The surface that this binder covers on bacterial elongation factor Ts is formed by a helix, neighboring strands and a loop, with nonpolar side chains lying among histidines and charged residues. The binder is a helical miniprotein of 88 residues.

Target sequence: MATVTAALVKELRERTAAGMMECKKALVEAEGDIELAIENMRKSGAAKAAKKAGNIAAEGTIIIKEEAGVAVLLEVNCQTDFVAKDSGFLGFANEVAEVALAERLNDIVALQAKFEDARIALVTKIGENISIRRVQLVEGVALASYRHGEKIGVVIAGEGDAETLKHIAMHVAASKPEYVNPSDVPADVVEKEKAVQVEIAMNEGKPQEIAEKMVIGRMKKFTGEVSLTGQAFIMEPKKTVADILKEKGASVSNFVRLEVGEGIEKAAEMSFADEVAAVQKG

Starting binder: MKKLSKNELVIELVLLVRELARRRNPSFRDTDWGPPDFGFYEEVAREFQEKFGVSREEFEELFERFLEWLLESGLAPDPEFFEEFLKR

This is the structural model for those sequences.
């Protein structure tokens, strides 16, 4: 029957970074066995994190880390905007991004595994589900980044002066292009859209051979609209991004845009009419 | 603490308009840009001015740039309305 002493509680606190009352409780439950107390605290944290894992985590932050020729974009999620601004959460997200950059680690499963113990500790402390959602590396001769608050991050790779590339990154943040150039649109996407446009033209009374020729121009418009270089430039809307790049002697080879929570399904709020209907049925 | 340039403010405006549109319709997509109703326009104006500390006149100038961008991008489903708004 080992007595729990202040010295023992201090030692457990130094080894675990847990609060004094949690450490005392764990030592009392382990009857003064510090190694058993540590083991029990680890199991309890993992169980708490497992209970939180089912909660939708669509808030969070985008972190960008950069060194010469390489950048990392990272999304880390939590459940509320309050936690997204928490210093402990942001410290965790920054550490994950620093390691991802240092190790050139773009394998999300490997990155998550490396930080699982830290993630569990943070979930236990904060009380929200925390998720290391996605990581991407961007490599290039010239890199430019733009972060819109904490919710949107863009990195582009290309050539040209830094101000021009940053302005293009800002355009990407707002305009959300899917491809760099019209020629980058995948063949299956082009083929599907072309078939639709040919059918439309034939429904207007055109023979198939004529419809196919007319659609060539319509396809050029389509691929231009979904591609960065074909879009109207937000800062000079009468010019395309291609025009701006040519004028500045610049180019873009790649970009990545991440927005917090994009692609995560959230429960829809009921409309007023739906709320009234639900009450009447209930 | 940096003060945003007009170019940076137009980016912020596009992003705010999209955020507010998604708040009203979570299924909003960029193909759903339409002529602003007066209530939505006033909501955007109030939230933008509050967030960035710009005058109403400055907001209106930025909103005209946003509408021009919608028009030149082919995202304005009623281009005659947007063109007349820009000419006023």
């Amino acid at each position: 029957m080992a007595t729990v002493t202040a010295a023992l509680v201090k030692e457990l606190r130094e080894r675990t970074a847990a609060g004094m009352m949690e450490c005392k409780k764990a030592l009392v439950e382990a009857e003064g066995d510090i190694e058993l107390a540590i083991e029990n605290m680890r199991k309890s944290g993992a169980a708490k994190a497992a209970k939180k894992a089912g909660n939708i985590a669509a808030e969070g932050t985008i972190i960008i880390k950069e060194e010469a020729g390489v950048a990392v974009l990272l999304e880390v999620n939590c459940q509320t905007d309050f936690v997204a601004k928490d210093s402990g959460f942001l410290g965790f997200a920054n550490e994950v991004a620093e390691v991802a950059l240092a190790e050139r680690l773009n394998d999300i499963v490997a990155l998550q595994a490396k930080f699982e113990d830290a993630r569990i500790a943070l979930v236990t402390k904060i009380g929200e589900n925390i998720s290391i959602r996605r990581v991407q590396l961007v490599e290039g001769v010239a890199l430019a980044s733009y972060r819109h608050g904490e919710k949107i991050g863009v990195v582009i790779a290309g050539e040209g002066d830094a101000e021009t590339l940053k302005h293009i990154a800002m355009h990407v943040a707002a305009s959300k292009p899917e491809y760099v150039n019209p020629s980058d649109v995948p063949a299956d996407v082009v083929e599907k859209e072309k078939a639709v446009q040919v059918e439309i033209a034939m429904n207007e009374g055109k023979p198939q051979e004529i419809a196919e020729k007319m659609v060539i121009g319509r396809m050029k418009k389509f691929t231009g609209e979904v591609s960065l270089t074909g879009q109207a430039f937000i800062m000079e809307p009468k010019k395309t991004v291609a025009d701006i790049l040519k004028e500045k002697g610049a180019s873009v080879s790649n970009f990545v845009r991440l927005e917090v929570g994009e692609g995560i399904e959230k429960a829809a709020e009921m409309s007023f009419a739906d709320e009234v209907a639900a009450v009447q049925k209930g | 603490m940096k003060k945003l340039s007009k170019n940076e403010l137009v980016i912020e405006l596009v992003l705010l308009v999209r955020e507010l549109a998604r708040r009203r319709n979570p299924s909003f997509r960029d193909t759903d840009w339409g002529p602003p109703d007066f209530g939505f326009y006033e909501e955007v104006a109030r939230e933008f001015q509050e967030k960035f500390g710009v005058s109403r006149e400055e907001f209106e100038e930025l909103f005209e740039r946003f509408l021009e961008w919608l028009l030149e991008s082919g995202l304005a489903p009623d281009p005659e309305f947007f063109e007349e708004f820009l000419k006023r």

At the start, the binder's first helix lies across target Met170, Ala174 and Ile234 and reaches His148 on a strand. Its third helix meets the target loop running from Ala232 to Lys238. All structures and outcomes here are computed, and none comes from a laboratory measurement. Each mutant is built on the best design so far, the incumbent, and compared with it.

What does R65P/S73F do in the third helix, where Arg65 hydrogen-bonds to the backbone of target Met235 and Ser73 grazes target Glu225 and Ala232? It gives a far poorer predicted binder. The binder shifts, with Pro65 against target Pro237 and Phe73 against target Lys221 and Glu225. Proline may distort the helix, or the bulky ring may push the binder aside, but the pair cannot tell us which.

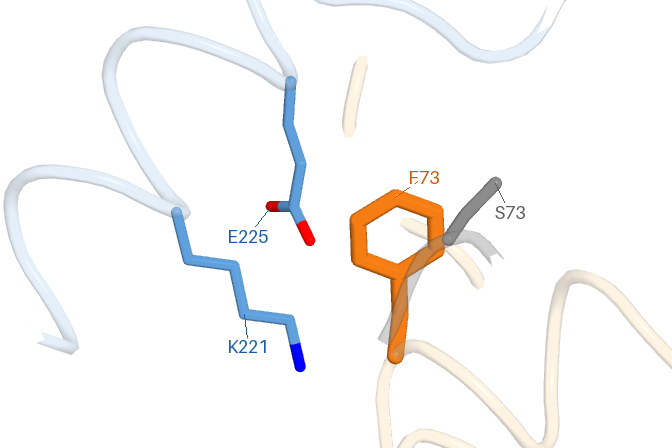
S73F near target Lys221 and Glu225, with the old binder laid onto the new pose, the old side chain gray, the new one orange and target residues blue. These views use one predicted model apiece and draw its polar contacts as dashes; the text follows the consensus of the predictions, so the two can differ.

Binder Arg18 hydrogen-bonds to the backbone of target Ala174 and rests on Lys176, while binder Glu72 touches target Pro237 and forms a salt bridge with Lys238. How does R18Q/E72D fare? Predicted affinity is lower. Asp72 keeps the glutamate's contacts, and Gln18 keeps the hydrogen bond but leaves Lys176. The arginine's long side chain may be useful despite the positive target residues nearby, though shortening position 72 could also contribute.

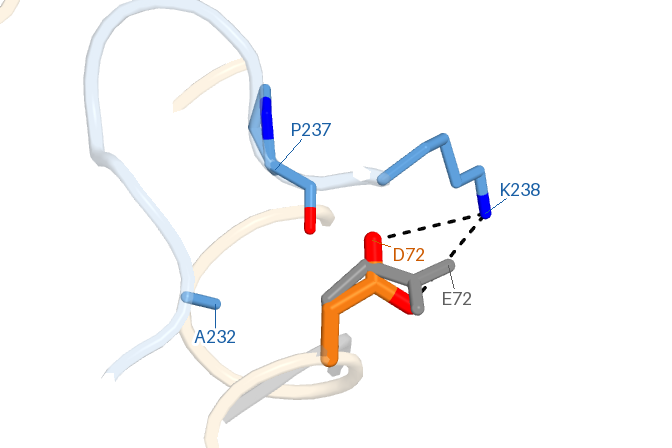
E72D beside target Ala232, Pro237 and Lys238.

What follows from L15E/S73T, given that Leu15 lies against target His148, Ile152 and Ala174, and Ser73 hardly reaches the target? This mutant is far less likely to bind, by the model, and cannot be placed reliably, so there are no new contacts to read. The likelier cause is the glutamate, since a charge is costly to bury against a largely nonpolar patch.

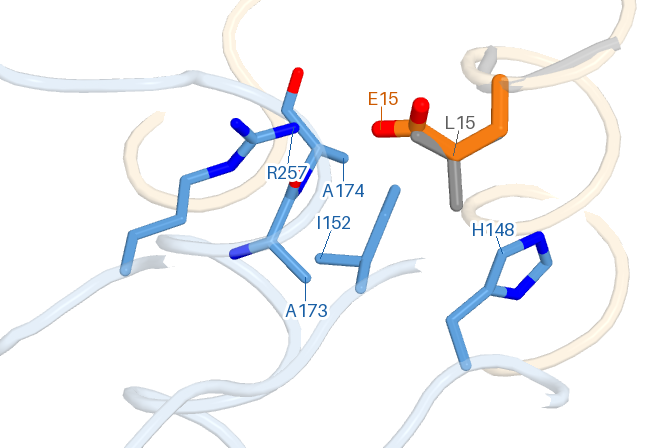
L15E laid onto the earlier pose, near target His148, Ile152 and Ala174.

Binder Glu12 hydrogen-bonds to target His148, and binder Glu68 touches target Pro237 and pairs with Lys238. Does replacing both acids, in E12Q/E68R, matter? Predicted affinity is about the same, and the starting design remains the incumbent. Gln12 hydrogen-bonds to target Tyr146 and His148, while Arg68 puts a positive charge beside Lys238, which also loses its salt bridge to binder Glu72. Either these polar contacts count for little, or gains and losses cancel.

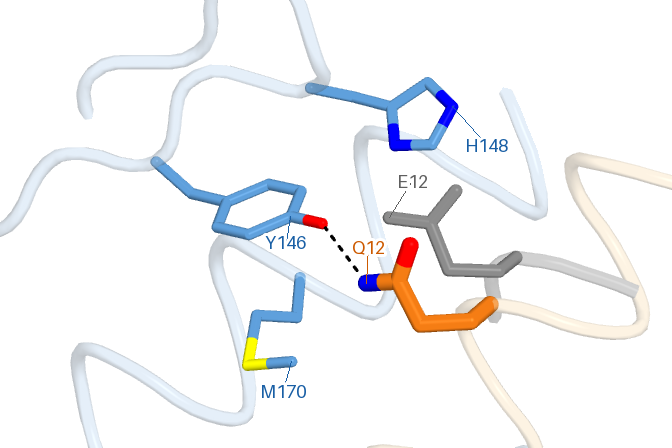
E12Q with target Tyr146, His148 and Met170.

And E12L/R65I, which removes the side chains that hydrogen-bond to target His148 and the Met235 backbone? The pair is computed to be favorable, and this mutant becomes the incumbent. Leu12 only brushes target Tyr146 and His148, while Ile65 settles against Pro237. Elsewhere, binder Ile11, Val14 and Asp30 gain contact with target Met235, Ile234 and Lys176, respectively. Closer nonpolar packing plausibly outweighs the lost hydrogen bonds, although neither change can be credited alone.

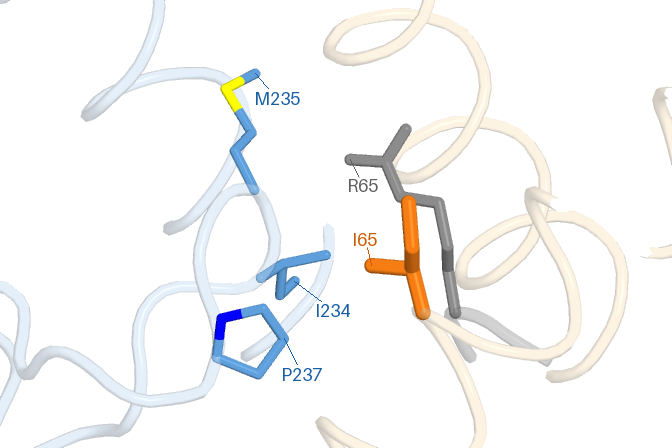
R65I beside target Ile234, Met235 and Pro237.

In this incumbent, Asn7 leans on target Met235 and Glu72 on target Pro237. Which way does N7G/E72K move the prediction? The mutant is a better predicted binder, and both changes are carried forward. Gly7 has little contact with Met235, Lys72 stays on Pro237, and binder Glu8 gains a hydrogen bond to target His167. Removing the asparagine side chain may let the first helix settle differently, but the contacts at the changed positions do not themselves explain the gain.

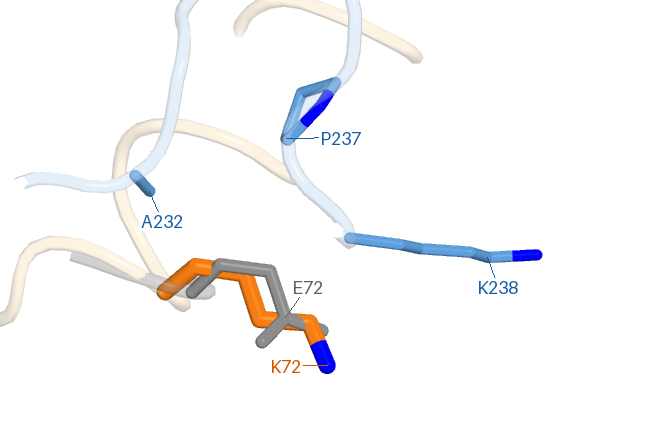
E72K with target Ala232, Pro237 and Lys238.

What about F28Y/L62V, when neither Phe28, in a binder loop, nor Leu62, in the third helix, has lasting contact with the target? The mutant is about as likely to bind, by the model, and is not kept. The new side chains also stay clear of the target, which probably explains the small effect.

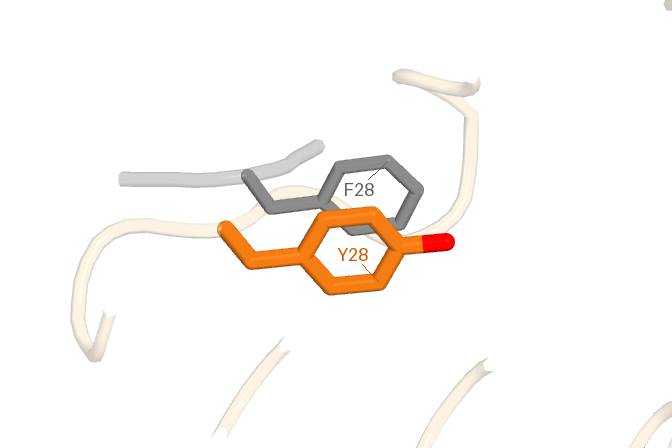
F28Y, with no target residue near enough to be drawn.

Binder Ile11 sits among target Met170, Ile234 and Met235, while Leu12 skims target Tyr146 and His148. What comes of I11E/L12Y? Predicted affinity is far lower, and no dependable bound arrangement emerges. A carboxylate among those nonpolar side chains would give up water without finding a charged partner, which makes Glu11 the main suspect. The larger tyrosine may add to the trouble.

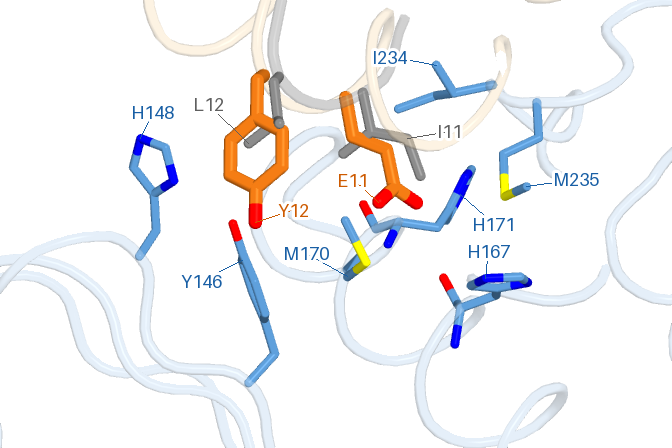
I11E/L12Y laid onto the earlier pose, near target Tyr146, His148, Met170, Ile234 and Met235.

How does S73M/P79L compare, with Ser73 at the fringe of target Glu225 and Ala232, and Pro79 off the interface in the fourth helix? It is computed to be roughly neutral, so the incumbent stands. Met73 reaches target Gln231 and Ala232, binder Lys72 also meets Ala232, and Leu79 finds no stable partner. Extra contact at this edge seems to add little.

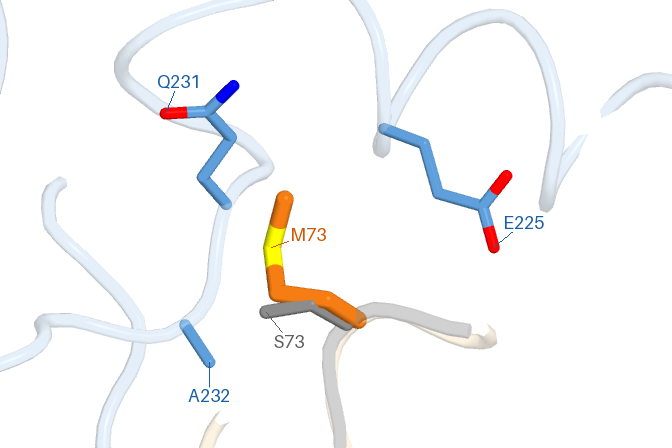
S73M near target Glu225, Gln231 and Ala232.

What happens when I11V/L62V trims both Ile11, nestled against target Met170, Ile234 and Met235, and Leu62, outside the interface? Predicted affinity hardly moves, and the changes are not kept. Val11 touches the same target residues, although binder Glu8 loses its packing against His167. A slightly smaller branched, nonpolar side chain apparently does the same job.

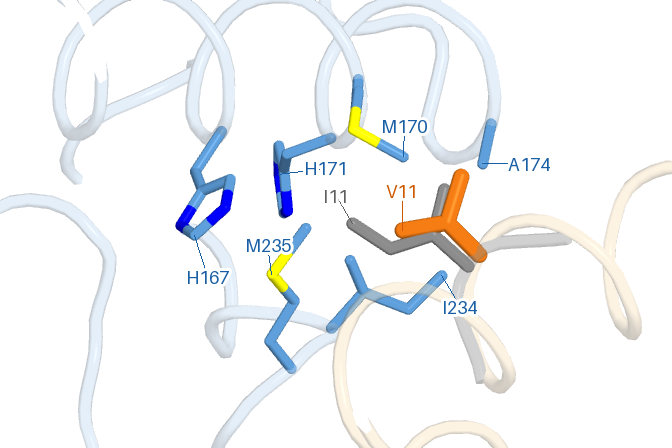
I11V among target Met170, Ile234 and Met235.

Binder Glu8 hydrogen-bonds to target His167 and lies along Met170, while binder Glu68 rests on target Pro237. Where does E8K/E68A lead? It yields a far poorer predicted binder, with no trustworthy placement on the target. Lysine cannot accept a hydrogen bond as glutamate does and may be repelled by nearby target Lys166. Alanine also offers less surface to Pro237, so both changes could be at fault.

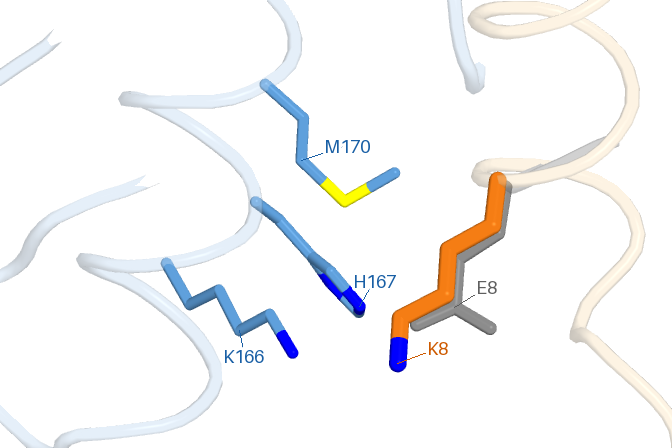
E8K laid onto the earlier pose, beside target Lys166, His167 and Met170.

Does F40L/S73M alter the picture, given that Phe40 in the second helix has no regular target contact and Ser73 only a glancing one? It is an equally good predicted binder, more or less, and the incumbent stays. Met73 again lies against target Gln231 and Ala232, and Leu40 remains off the interface. This supports the idea that those edge contacts are dispensable.

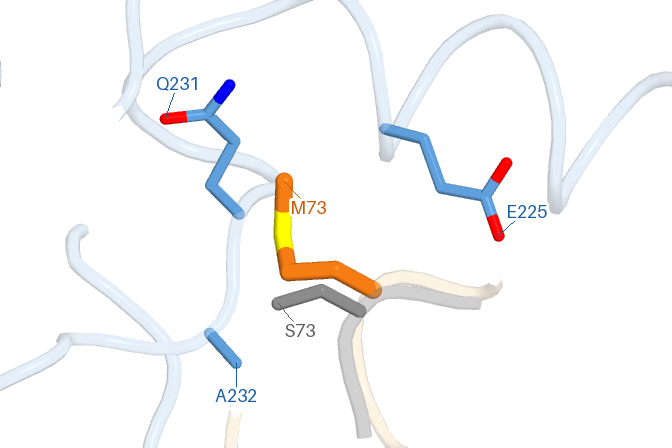
S73M in this mutant, with target Glu225, Gln231 and Ala232.

What is the effect of E8Q/E68V, which returns to Glu8, on target His167 and Met170, and Glu68, on target Pro237? The mutant is less likely to bind, by the model. Gln8 keeps Met170 but loses His167, and Val68 holds Pro237 while binder Lys72 slips off it. Both mutants at these positions fit a preference for an acid at position 8, but both also replace Glu68, so the cause remains uncertain.

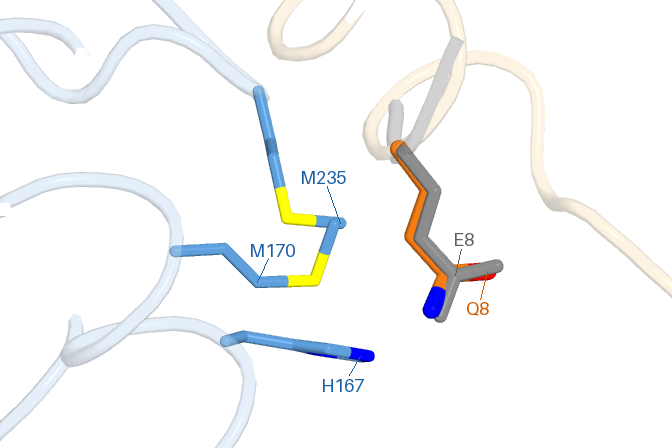
E8Q near target His167, Met170 and Met235.

Binder Val10 and Ile11 both press on target Ile234, and Ile11 also meets Met170 and Met235. How does V10R/I11A turn out? It is computed to be unfavorable. Arg10 hydrogen-bonds to the Met235 backbone and binder Glu8 gains a salt bridge with target Lys166, but Ala11 retains only Met170, and neither new residue touches Ile234. The added polar contacts apparently fail to repay the lost nonpolar packing.

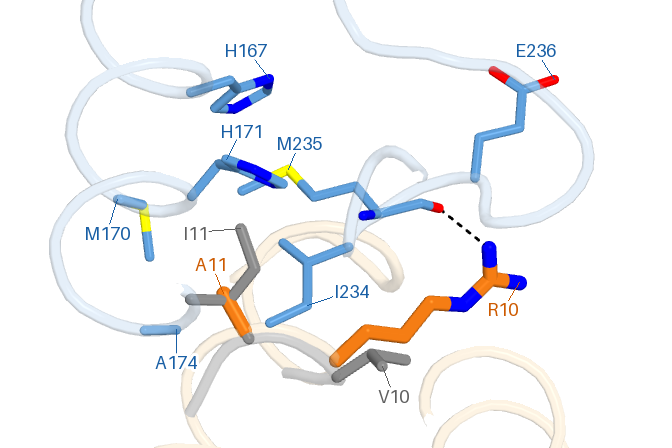
V10R/I11A with target Met170, Ile234 and Met235.

The best design overall is therefore N7G/E12L/R65I/E72K. Its predicted affinity is far higher than that of the starting design, and its interface is modelled with confidence.

Final binder: MKKLSKGELVILLVLLVRELARRRNPSFRDTDWGPPDFGFYEEVAREFQEKFGVSREEFEELFEIFLEWLLKSGLAPDPEFFEEFLKR

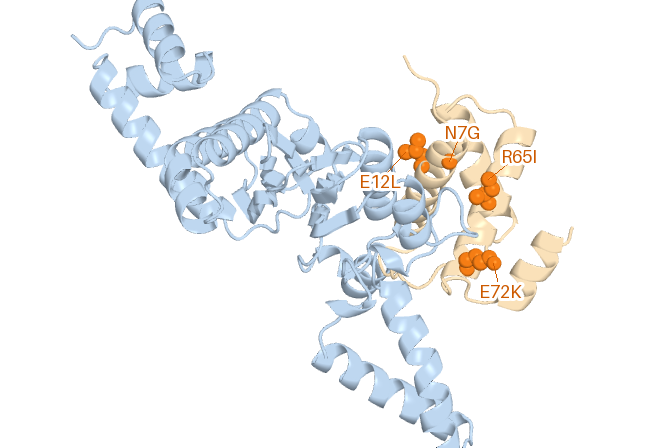
The whole final complex, with the target pale blue, the binder pale orange and side chains that differ from the start as orange spheres.

Against this target, the predictions favor a nonpolar face on the binder's first helix, where Val10, Ile11, Val14 and Leu15 cover target Met170, Ala174, Ile234 and Met235. Valine also serves at position 11. Around that face, they favor keeping Glu8 by target His167 and Arg18 by the Ala174 backbone, while binder Arg22 and Asp30 form salt bridges with target Glu259 and Lys176. On the third helix, Ile65, Glu68, Trp69 and Lys72 gather around target Pro237. Trp69 also touches target Ser175, Ala232 and Ile234, though its role, like those of Val14, Arg22 and Asp30, rests on contacts alone.

Leu12 with Ile65, and Gly7 with Lys72, are supported as pairs, and salt bridges to target Lys238 appear unnecessary. With the caution that every change came with a partner, the predictions argue against acids at binder positions 11 and 15, lysine or glutamine at 8 alongside a smaller residue at 68, arginine at 10 with alanine at 11, and proline at 65 with phenylalanine at 73.